Engineer: The target is a ferredoxin from Terriglobia: MSAAASRARRPTAKTGASTIHKIELDTPDGRHTIECEDSEFVWNAAARAGLRLPSICHQGRCLTCAAKLLKGEVDQAAAVSYFEADRAAGFTLLCTARPRTDLVIETHQQDAMRKHRQAEGLPAPYA

The starting nanobody, numbered sequentially along its chain, is: QVQLVESGGGLVQAGASLRLSCAASGSTSTIRIREMGWYRQAPGKQRELVAAIRYYIGRTNYADSVKGRFTISRDRAKNMVYLQMNSLKPEDTAVYYCNFEYYDGDDELNSWGQGTQVTVSS

Structure prediction before any mutation:
Amino acid sequence: MSAAASRARRPTAKTGASTIHKIELDTPDGRHTIECEDSEFVWNAAARAGLRLPSICHQGRCLTCAAKLLKGEVDQAAAVSYFEADRAAGFTLLCTARPRTDLVIETHQQDAMRKHRQAEGLPAPYA
Amino acid sequence: QVQLVESGGGLVQAGASLRLSCAASGSTSTIRIREMGWYRQAPGKQRELVAAIRYYIGRTNYADSVKGRFTISRDRAKNMVYLQMNSLKPEDTAVYYCNFEYYDGDDELNSWGQGTQVTVSS
């Protein structure tokens, strides 16, 4: 938890000053809500909360952790292989995604992301 | 907002089958569908869930009264949802509505169709 979380709040009701975000994860097992700090990868926060999400490389390269971002924004700067076309199509790689806002995410989208990568002429590992 | 149109209803005998379709129209290029479903309302009763399907994951959920007889499916390329209704019973008589739960930007929205009548005679 950053030191900013202990400081007095602004008098307005504006959001975005918090370092902890609420993440809704729609998985094959059901819908889950977890907390994730803005400095933490979503996959790691999910694992800490007891969820077993797909992953292999943890470098944003292999697409195994691919998901659809239905609401909110992520920072993907840590990903080795993440393109603007991915962001525009609403894909996120959970193993390198840090939340900028509260998020709503549909997990287990590796096959869909591989098809998207092939359609865009971009690298599609395991396609 | 997305506009939904149901079709495929009608009058059938008990034991018959029907297939309902729901087509989405309007500005669909910017939306992110979360879940699609079929609901029904019999005269004098509350609207109830019949079947739902998660758009991307494909997980389904059915009311107990229709399990094993009804099947929900979707065509993601066409933004269509279907309800195959087999072994129909008089108790299935209702107006059937489709519903899309979706995001348009950060706005969480639900669109409903006008409904299609299903009548099952004994």

Analyst: Every structure and binding effect here is computed, and none is measured.

Engineer: The first variant takes binder Arg32 to Asn, Glu101 to Asp and Tyr103 to Gln. On the target, Arg32 rests against Leu70, Glu101 forms a salt bridge with Arg31, and Tyr103 covers Leu70, Lys71 and Val104. Characterise the predicted outcome.

Analyst: Impaired binding, with no reliable pose. Shorter polar side chains may cover the target's Leu70 and Val104 poorly, and Asp may fall short of its Arg31. The starting design remains the baseline.

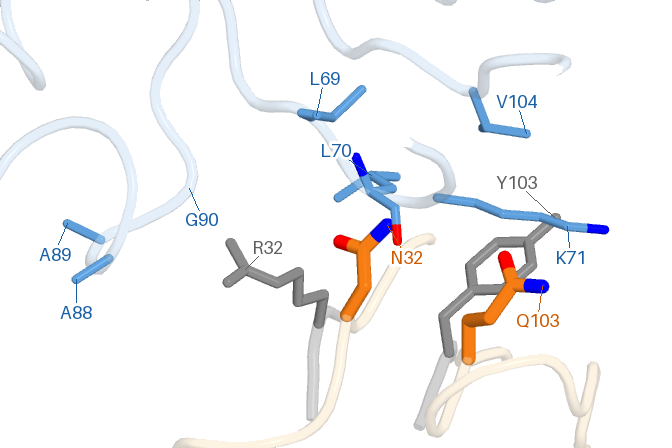
Arg32 to Asn and Tyr103 to Gln, overlaid on the baseline pose near target Leu70, Lys71 and Val104, with old side chains gray, new ones orange and target residues blue. Here and below, any dashes link polar atoms that lie close in one sampled model; a bond that most other predictions lack is treated as absent in the text.

Engineer: Choose one label for Tyr56 to Lys with Asp106 to Trp. Tyr56, in CDR2, lies against target Lys68, Leu70, Glu106 and Gln109, while Asp106, in CDR3, touches target Lys71.

Analyst: Detrimental, as predicted, and the placement is uncertain. The new Lys could be repelled by target Lys68, or Trp could be too bulky.

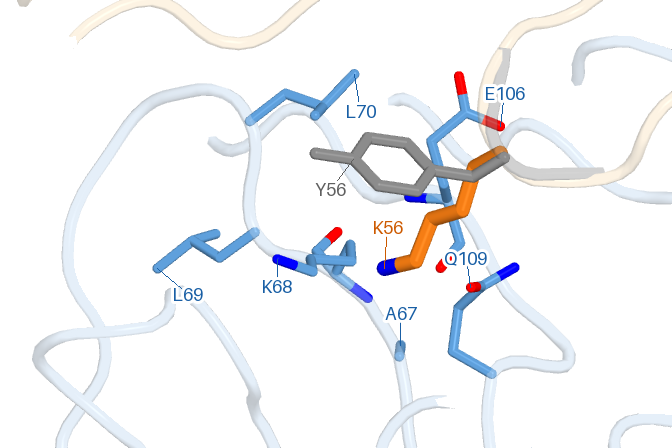
Tyr56 to Lys, overlaid on the baseline pose near target Lys68, Leu70 and Glu106.

Engineer: Does binding get worse or better with Gly105 to Tyr? This CDR3 glycine only grazes target Leu70.

Analyst: Worse, the prediction says, with no dependable pose. So slight a contact explains little, though the loop may need glycine's flexibility or lack room for a ring.

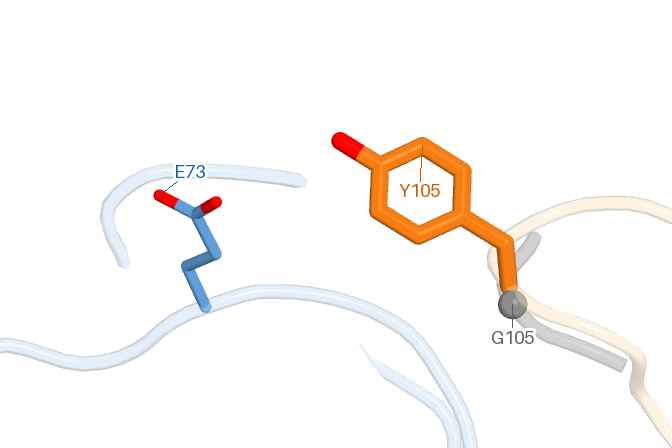
Gly105 to Tyr, with target Glu73.

Engineer: Take Arg34 to Phe, Arg54 to Leu and Asp106 to Arg. Arg34, in CDR1, bridges to target Glu24 and Asp26 and touches Arg31, Leu70 and Val104. Arg54, in CDR2, bridges to target Asp26 and Glu106. Both sit near the like-charged target Arg31, and Asp106 touches target Lys71. What is the expected effect?

Analyst: Impaired binding, and the complex is unresolved. Hydrophobic replacements plausibly leave the target's acids without partners, while Arg106 could repel its Lys71.

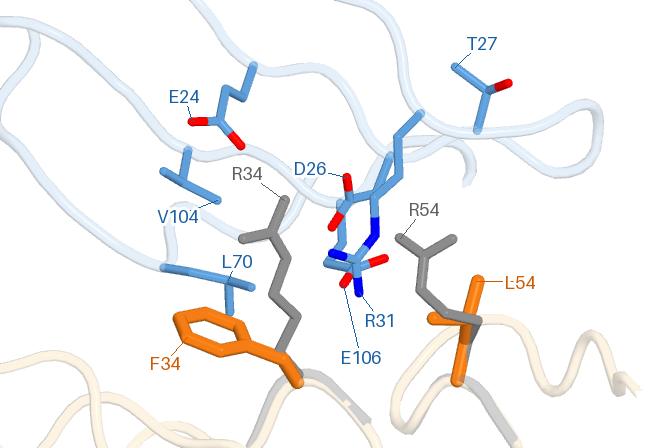
Arg34 to Phe and Arg54 to Leu, overlaid on the baseline pose near target Glu24, Asp26 and Glu106.

Engineer: Which label fits Arg34 to Tyr with Asp106 to Thr? These positions meet the target's Glu24 and Asp26 pair and its Lys71, respectively.

Analyst: Detrimental in the prediction, without a trustworthy pose. Tyr can donate a hydrogen bond but offers those acids no positive charge, which may be the cost. Thr could also contribute.

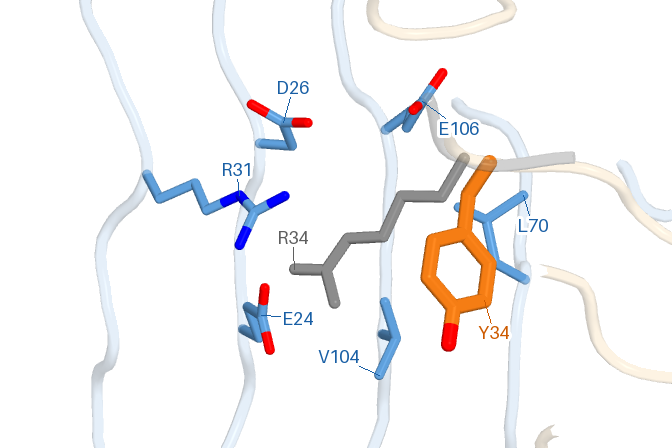
Arg34 to Tyr, with target Glu24, Asp26 and Arg31.

Engineer: Is Ile57 to Thr with Tyr103 to Arg worse or better? Ile57, in CDR2, nestles against target Asp26, Thr27 and Pro28, and Tyr103 against target Leu70, Lys71 and Val104.

Analyst: Most likely worse, and no clear arrangement is predicted. Both edits give up nonpolar surface, and Arg may put a positive charge beside target Lys71.

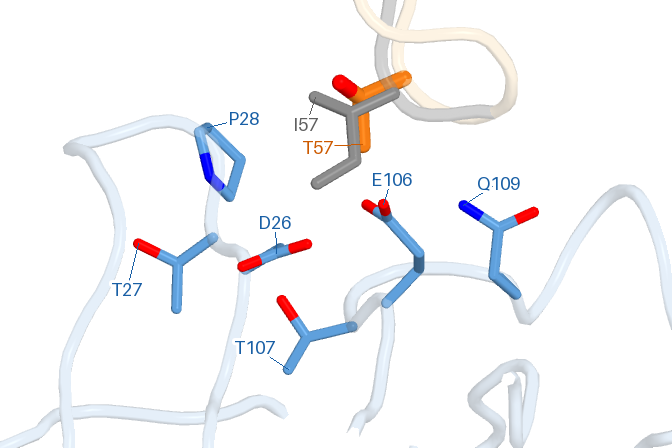
Ile57 to Thr, overlaid on the baseline pose near target Asp26, Thr27 and Pro28.

Engineer: Characterise Arg34 to Gln with Arg54 to Asn. Between them, these arginines pair with target Glu24, Asp26 and Glu106.

Analyst: Binding is predicted to be impaired, and the pose is doubtful. Removing both charges may leave too little attraction to that acidic patch, though either edit could dominate. The baseline is still the starting design.

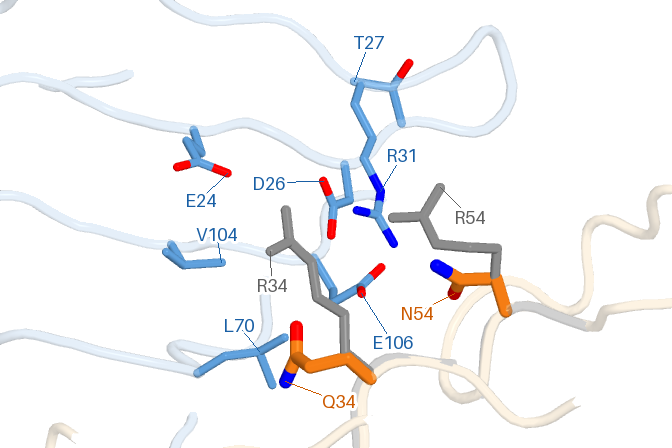
Arg34 to Gln and Arg54 to Asn, overlaid on the baseline pose near target Glu24, Asp26 and Glu106.

Engineer: Give a label for Tyr103 to Phe, the CDR3 ring lying on target Leu70, Lys71 and Val104.

Analyst: Beneficial, by prediction. Phe keeps the same neighbours, so the contacts alone don't explain the gain. Perhaps this largely nonpolar patch suits a ring with no hydroxyl to strip of water. This variant becomes the baseline.

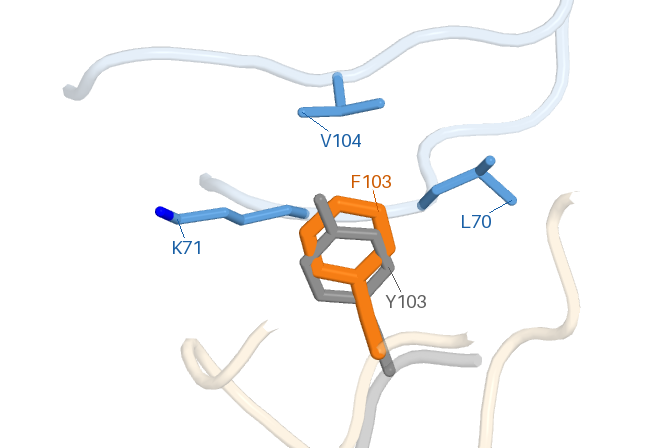
Tyr103 to Phe, with target Leu70, Lys71 and Val104.

Engineer: Worse or better with Arg54 to His, Tyr56 to Asn and Asp106 to Gln? Arg54 now hydrogen-bonds to the target backbone at Asp26 and Thr27 and bridges to Glu106, near Arg31. Tyr56 touches target Lys68, Leu70 and Glu106, and Asp106 touches target Lys71.

Analyst: Far better, according to the prediction. His54 hydrogen-bonds to target Asp26 and lies against it and Glu106. Asn56 hydrogen-bonds to target Glu106, while Gln106 just brushes target Lys71 and Gly72. Binder Ile57 and Arg59 gain packing on target Asp26 and Gly30, respectively.

Compact donors may fit these acids more closely, with less repulsion from target Arg31. No edit can take the credit alone, and all three enter the baseline.

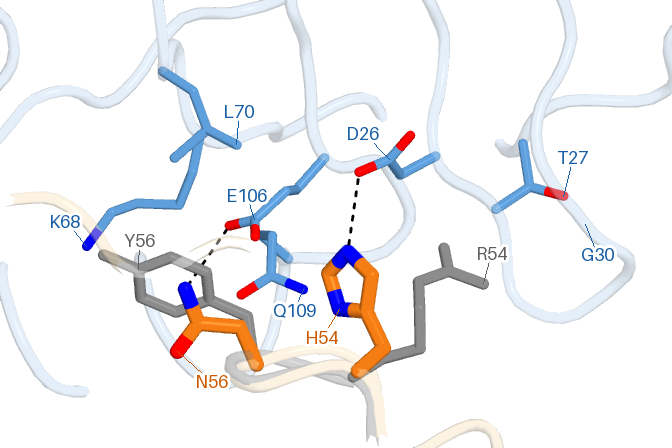
Arg54 to His and Tyr56 to Asn, with target Asp26, Thr27 and Glu106.

Engineer: Consider Arg34 to Leu, Glu101 to Lys and Phe103 to Trp. On the target, Arg34 pairs with Glu24 and Asp26, Glu101 pairs with Arg31, and Phe103 covers Leu70, Lys71 and Val104. Describe the predicted outcome.

Analyst: Severely impaired binding, with no credible pose. Leu cannot form salt bridges, Lys probably repels target Arg31, and Trp may crowd its patch. The baseline holds.

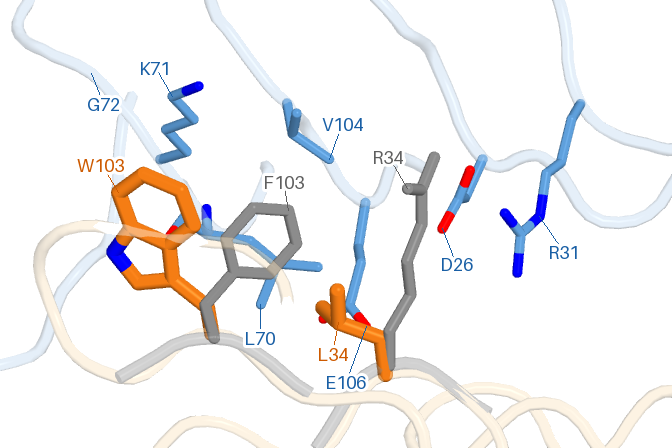
Arg34 to Leu and Phe103 to Trp, overlaid on the baseline pose near target Asp26, Leu70 and Val104.

Engineer: How would you label Arg32 to Trp with Arg59 to Tyr? Arg32, in CDR1, touches target Leu70 and hydrogen-bonds to its backbone. Arg59, in CDR2, bonds to the backbone of target Thr27 and touches Gly30, near Arg31.

Analyst: Strongly detrimental in the prediction, with the placement left unclear. Rigid rings may be unable to reach backbone oxygens as flexible arginines do.

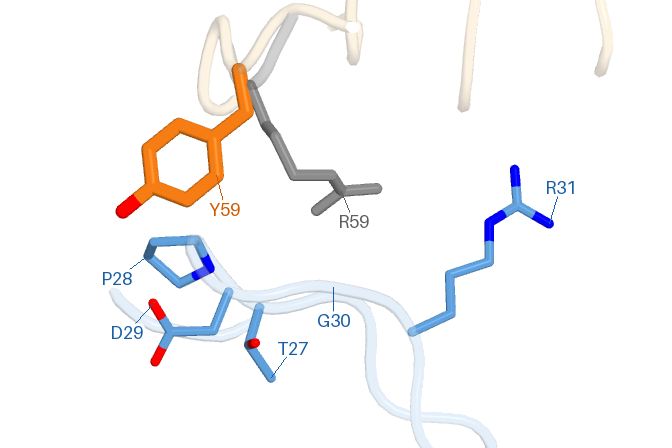
Arg59 to Tyr, overlaid on the baseline pose near target Thr27, Gly30 and Arg31.

Engineer: Does binding get worse or better with Ile33 to Arg and Ile57 to Ala? Ile33, in CDR1, scarcely meets target Glu106, whereas Ile57 lies against target Asp26, Thr27, Pro28 and Glu106.

Analyst: It is expected to be far worse, and no firm pose emerges. Ala probably leaves a gap beside target Pro28. The contacts say little about Arg33.

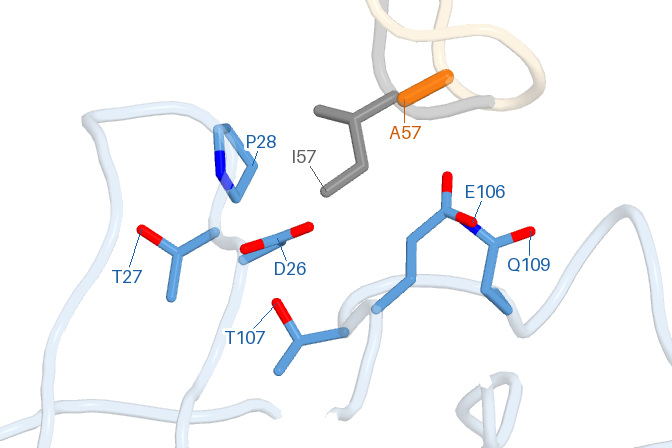
Ile57 to Ala, with target Asp26, Thr27, Pro28 and Glu106.

Engineer: Characterise Arg32 to Lys with Ile33 to Tyr. Arg32 holds target Leu70 through packing and a backbone hydrogen bond, and Ile33 skims target Glu106.

Analyst: Improved binding is predicted. Lys32 still rests on target Leu70 but bonds to the backbone of Leu69 instead. Tyr33 only lightly touches target Leu70 and Glu106. The shifted bond may have better geometry, or Tyr may steady CDR1. Both edits join the baseline.

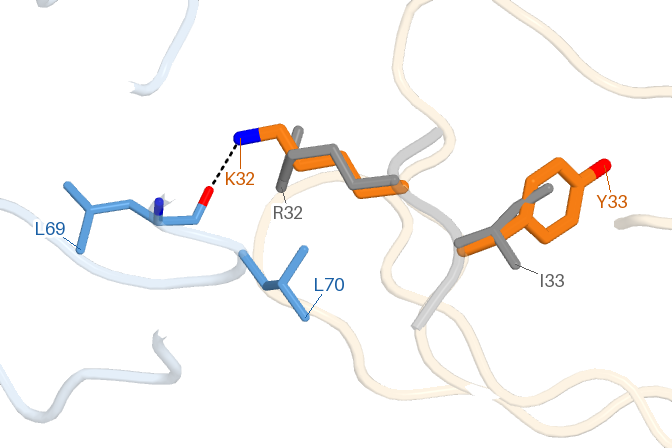
Arg32 to Lys and Ile33 to Tyr, with target Leu69 and Leu70.

Engineer: Pick a label for Lys32 to Arg, Arg34 to Tyr and Asn56 to Tyr. On the target, Lys32 bonds to the Leu69 backbone, Arg34 pairs with Glu24 and Asp26, and Asn56 bonds to Glu106.

Analyst: Highly detrimental, as modelled, with no settled pose. Arg32 and Tyr56 both appear in earlier baselines, so suspicion falls on losing Arg34's salt bridges, although the reversions may add to the cost.

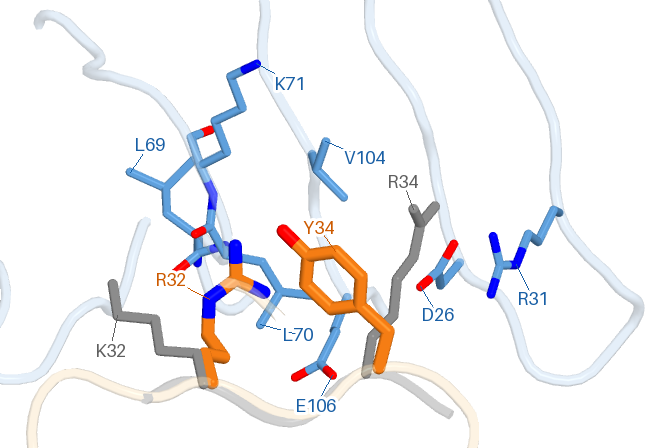
Arg34 to Tyr and Lys32 to Arg, overlaid on the baseline pose near target Asp26, Leu69 and Leu70.

Engineer: Is Lys32 to Val with Arg34 to Lys worse or better? Lys32 contacts target Leu69 and Leu70, and Arg34 spans target Glu24 and Asp26.

Analyst: Most likely far worse, and the predicted arrangement is unreliable. Val has no side-chain donor for the target backbone. Lys34 keeps the charge but may not span both acids as arginine's forked tip does.

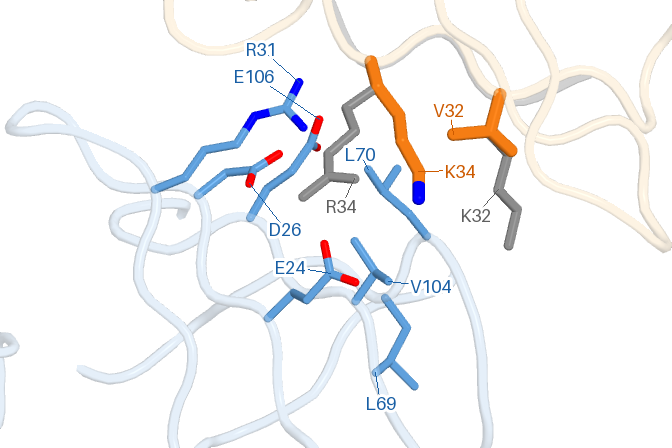
Arg34 to Lys and Lys32 to Val, overlaid on the baseline pose near target Glu24, Asp26 and Leu69.

Engineer: What is the outcome of Arg34 to Asp, Asn56 to Tyr and Glu101 to Gln? On the target, Arg34 bridges to Glu24 and Asp26, Asn56 bonds to Glu106, and Glu101 bridges to Arg31.

Analyst: Predicted binding is greatly impaired, without a convincing pose. Asp would face two target acids and probably be repelled, while the other edits may forfeit a hydrogen bond and a salt bridge.

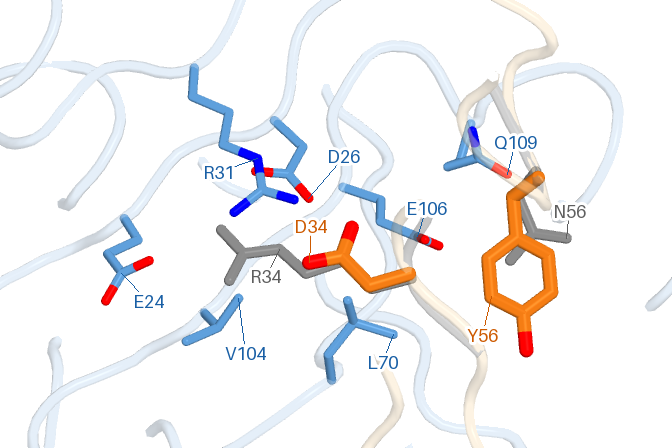
Arg34 to Asp and Asn56 to Tyr, overlaid on the baseline pose near target Glu24, Asp26 and Glu106.

Engineer: Choose a label for Ile57 to Thr with Arg59 to Pro. Both touch target Pro28. Ile57 also meets target Asp26, Thr27 and Glu106, while Arg59 meets target Gly30 and bonds to the Thr27 backbone.

Analyst: Very detrimental, by prediction, and the pose is indeterminate. Thr offers less nonpolar surface, and Pro cannot donate that bond and may distort the binder's backbone.

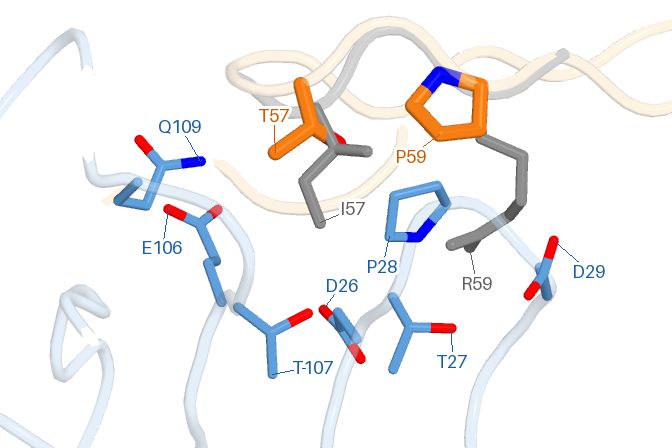
Ile57 to Thr and Arg59 to Pro, overlaid on the baseline pose near target Asp26, Thr27 and Pro28.

Engineer: Which design is best overall?

Analyst: The baseline carrying Arg32 to Lys, Ile33 to Tyr, Arg54 to His, Tyr56 to Asn, Tyr103 to Phe and Asp106 to Gln. It is predicted to bind far better than the start, with a confidently modelled interface: QVQLVESGGGLVQAGASLRLSCAASGSTSTIKYREMGWYRQAPGKQRELVAAIHYNIGRTNYADSVKGRFTISRDRAKNMVYLQMNSLKPEDTAVYYCNFEYFDGQDELNSWGQGTQVTVSS

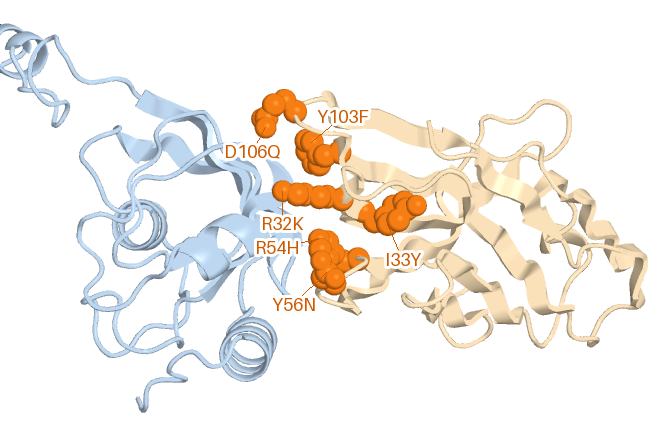
The whole final complex, target pale blue and binder pale orange, with side chains that differ from the start as orange spheres.

Engineer: What does this target want from a binder?

Analyst: The predictions favor matching its mixed charges. Binder Arg34 pairs with target Glu24 and Asp26, while binder Glu35 and Glu101 pair with target Arg31. The compact donors His54 and Asn56 suit target Asp26 and Glu106.

Nonpolar packing comes from Phe103 on target Leu70 and Val104, and from Ile57 beside target Pro28. Long donors reach the target's backbone: Lys32 at Leu69, Arg59 at Thr27 and, in the final model, Gln106 at Gly72.

The predictions disfavor replacing Arg34 or Glu101, shrinking Ile57, putting Gln or Arg at 103, or putting Tyr at 105. Only Phe103 and Tyr105 are judged singly, so the other preferences are inferred from contacts and combined edits.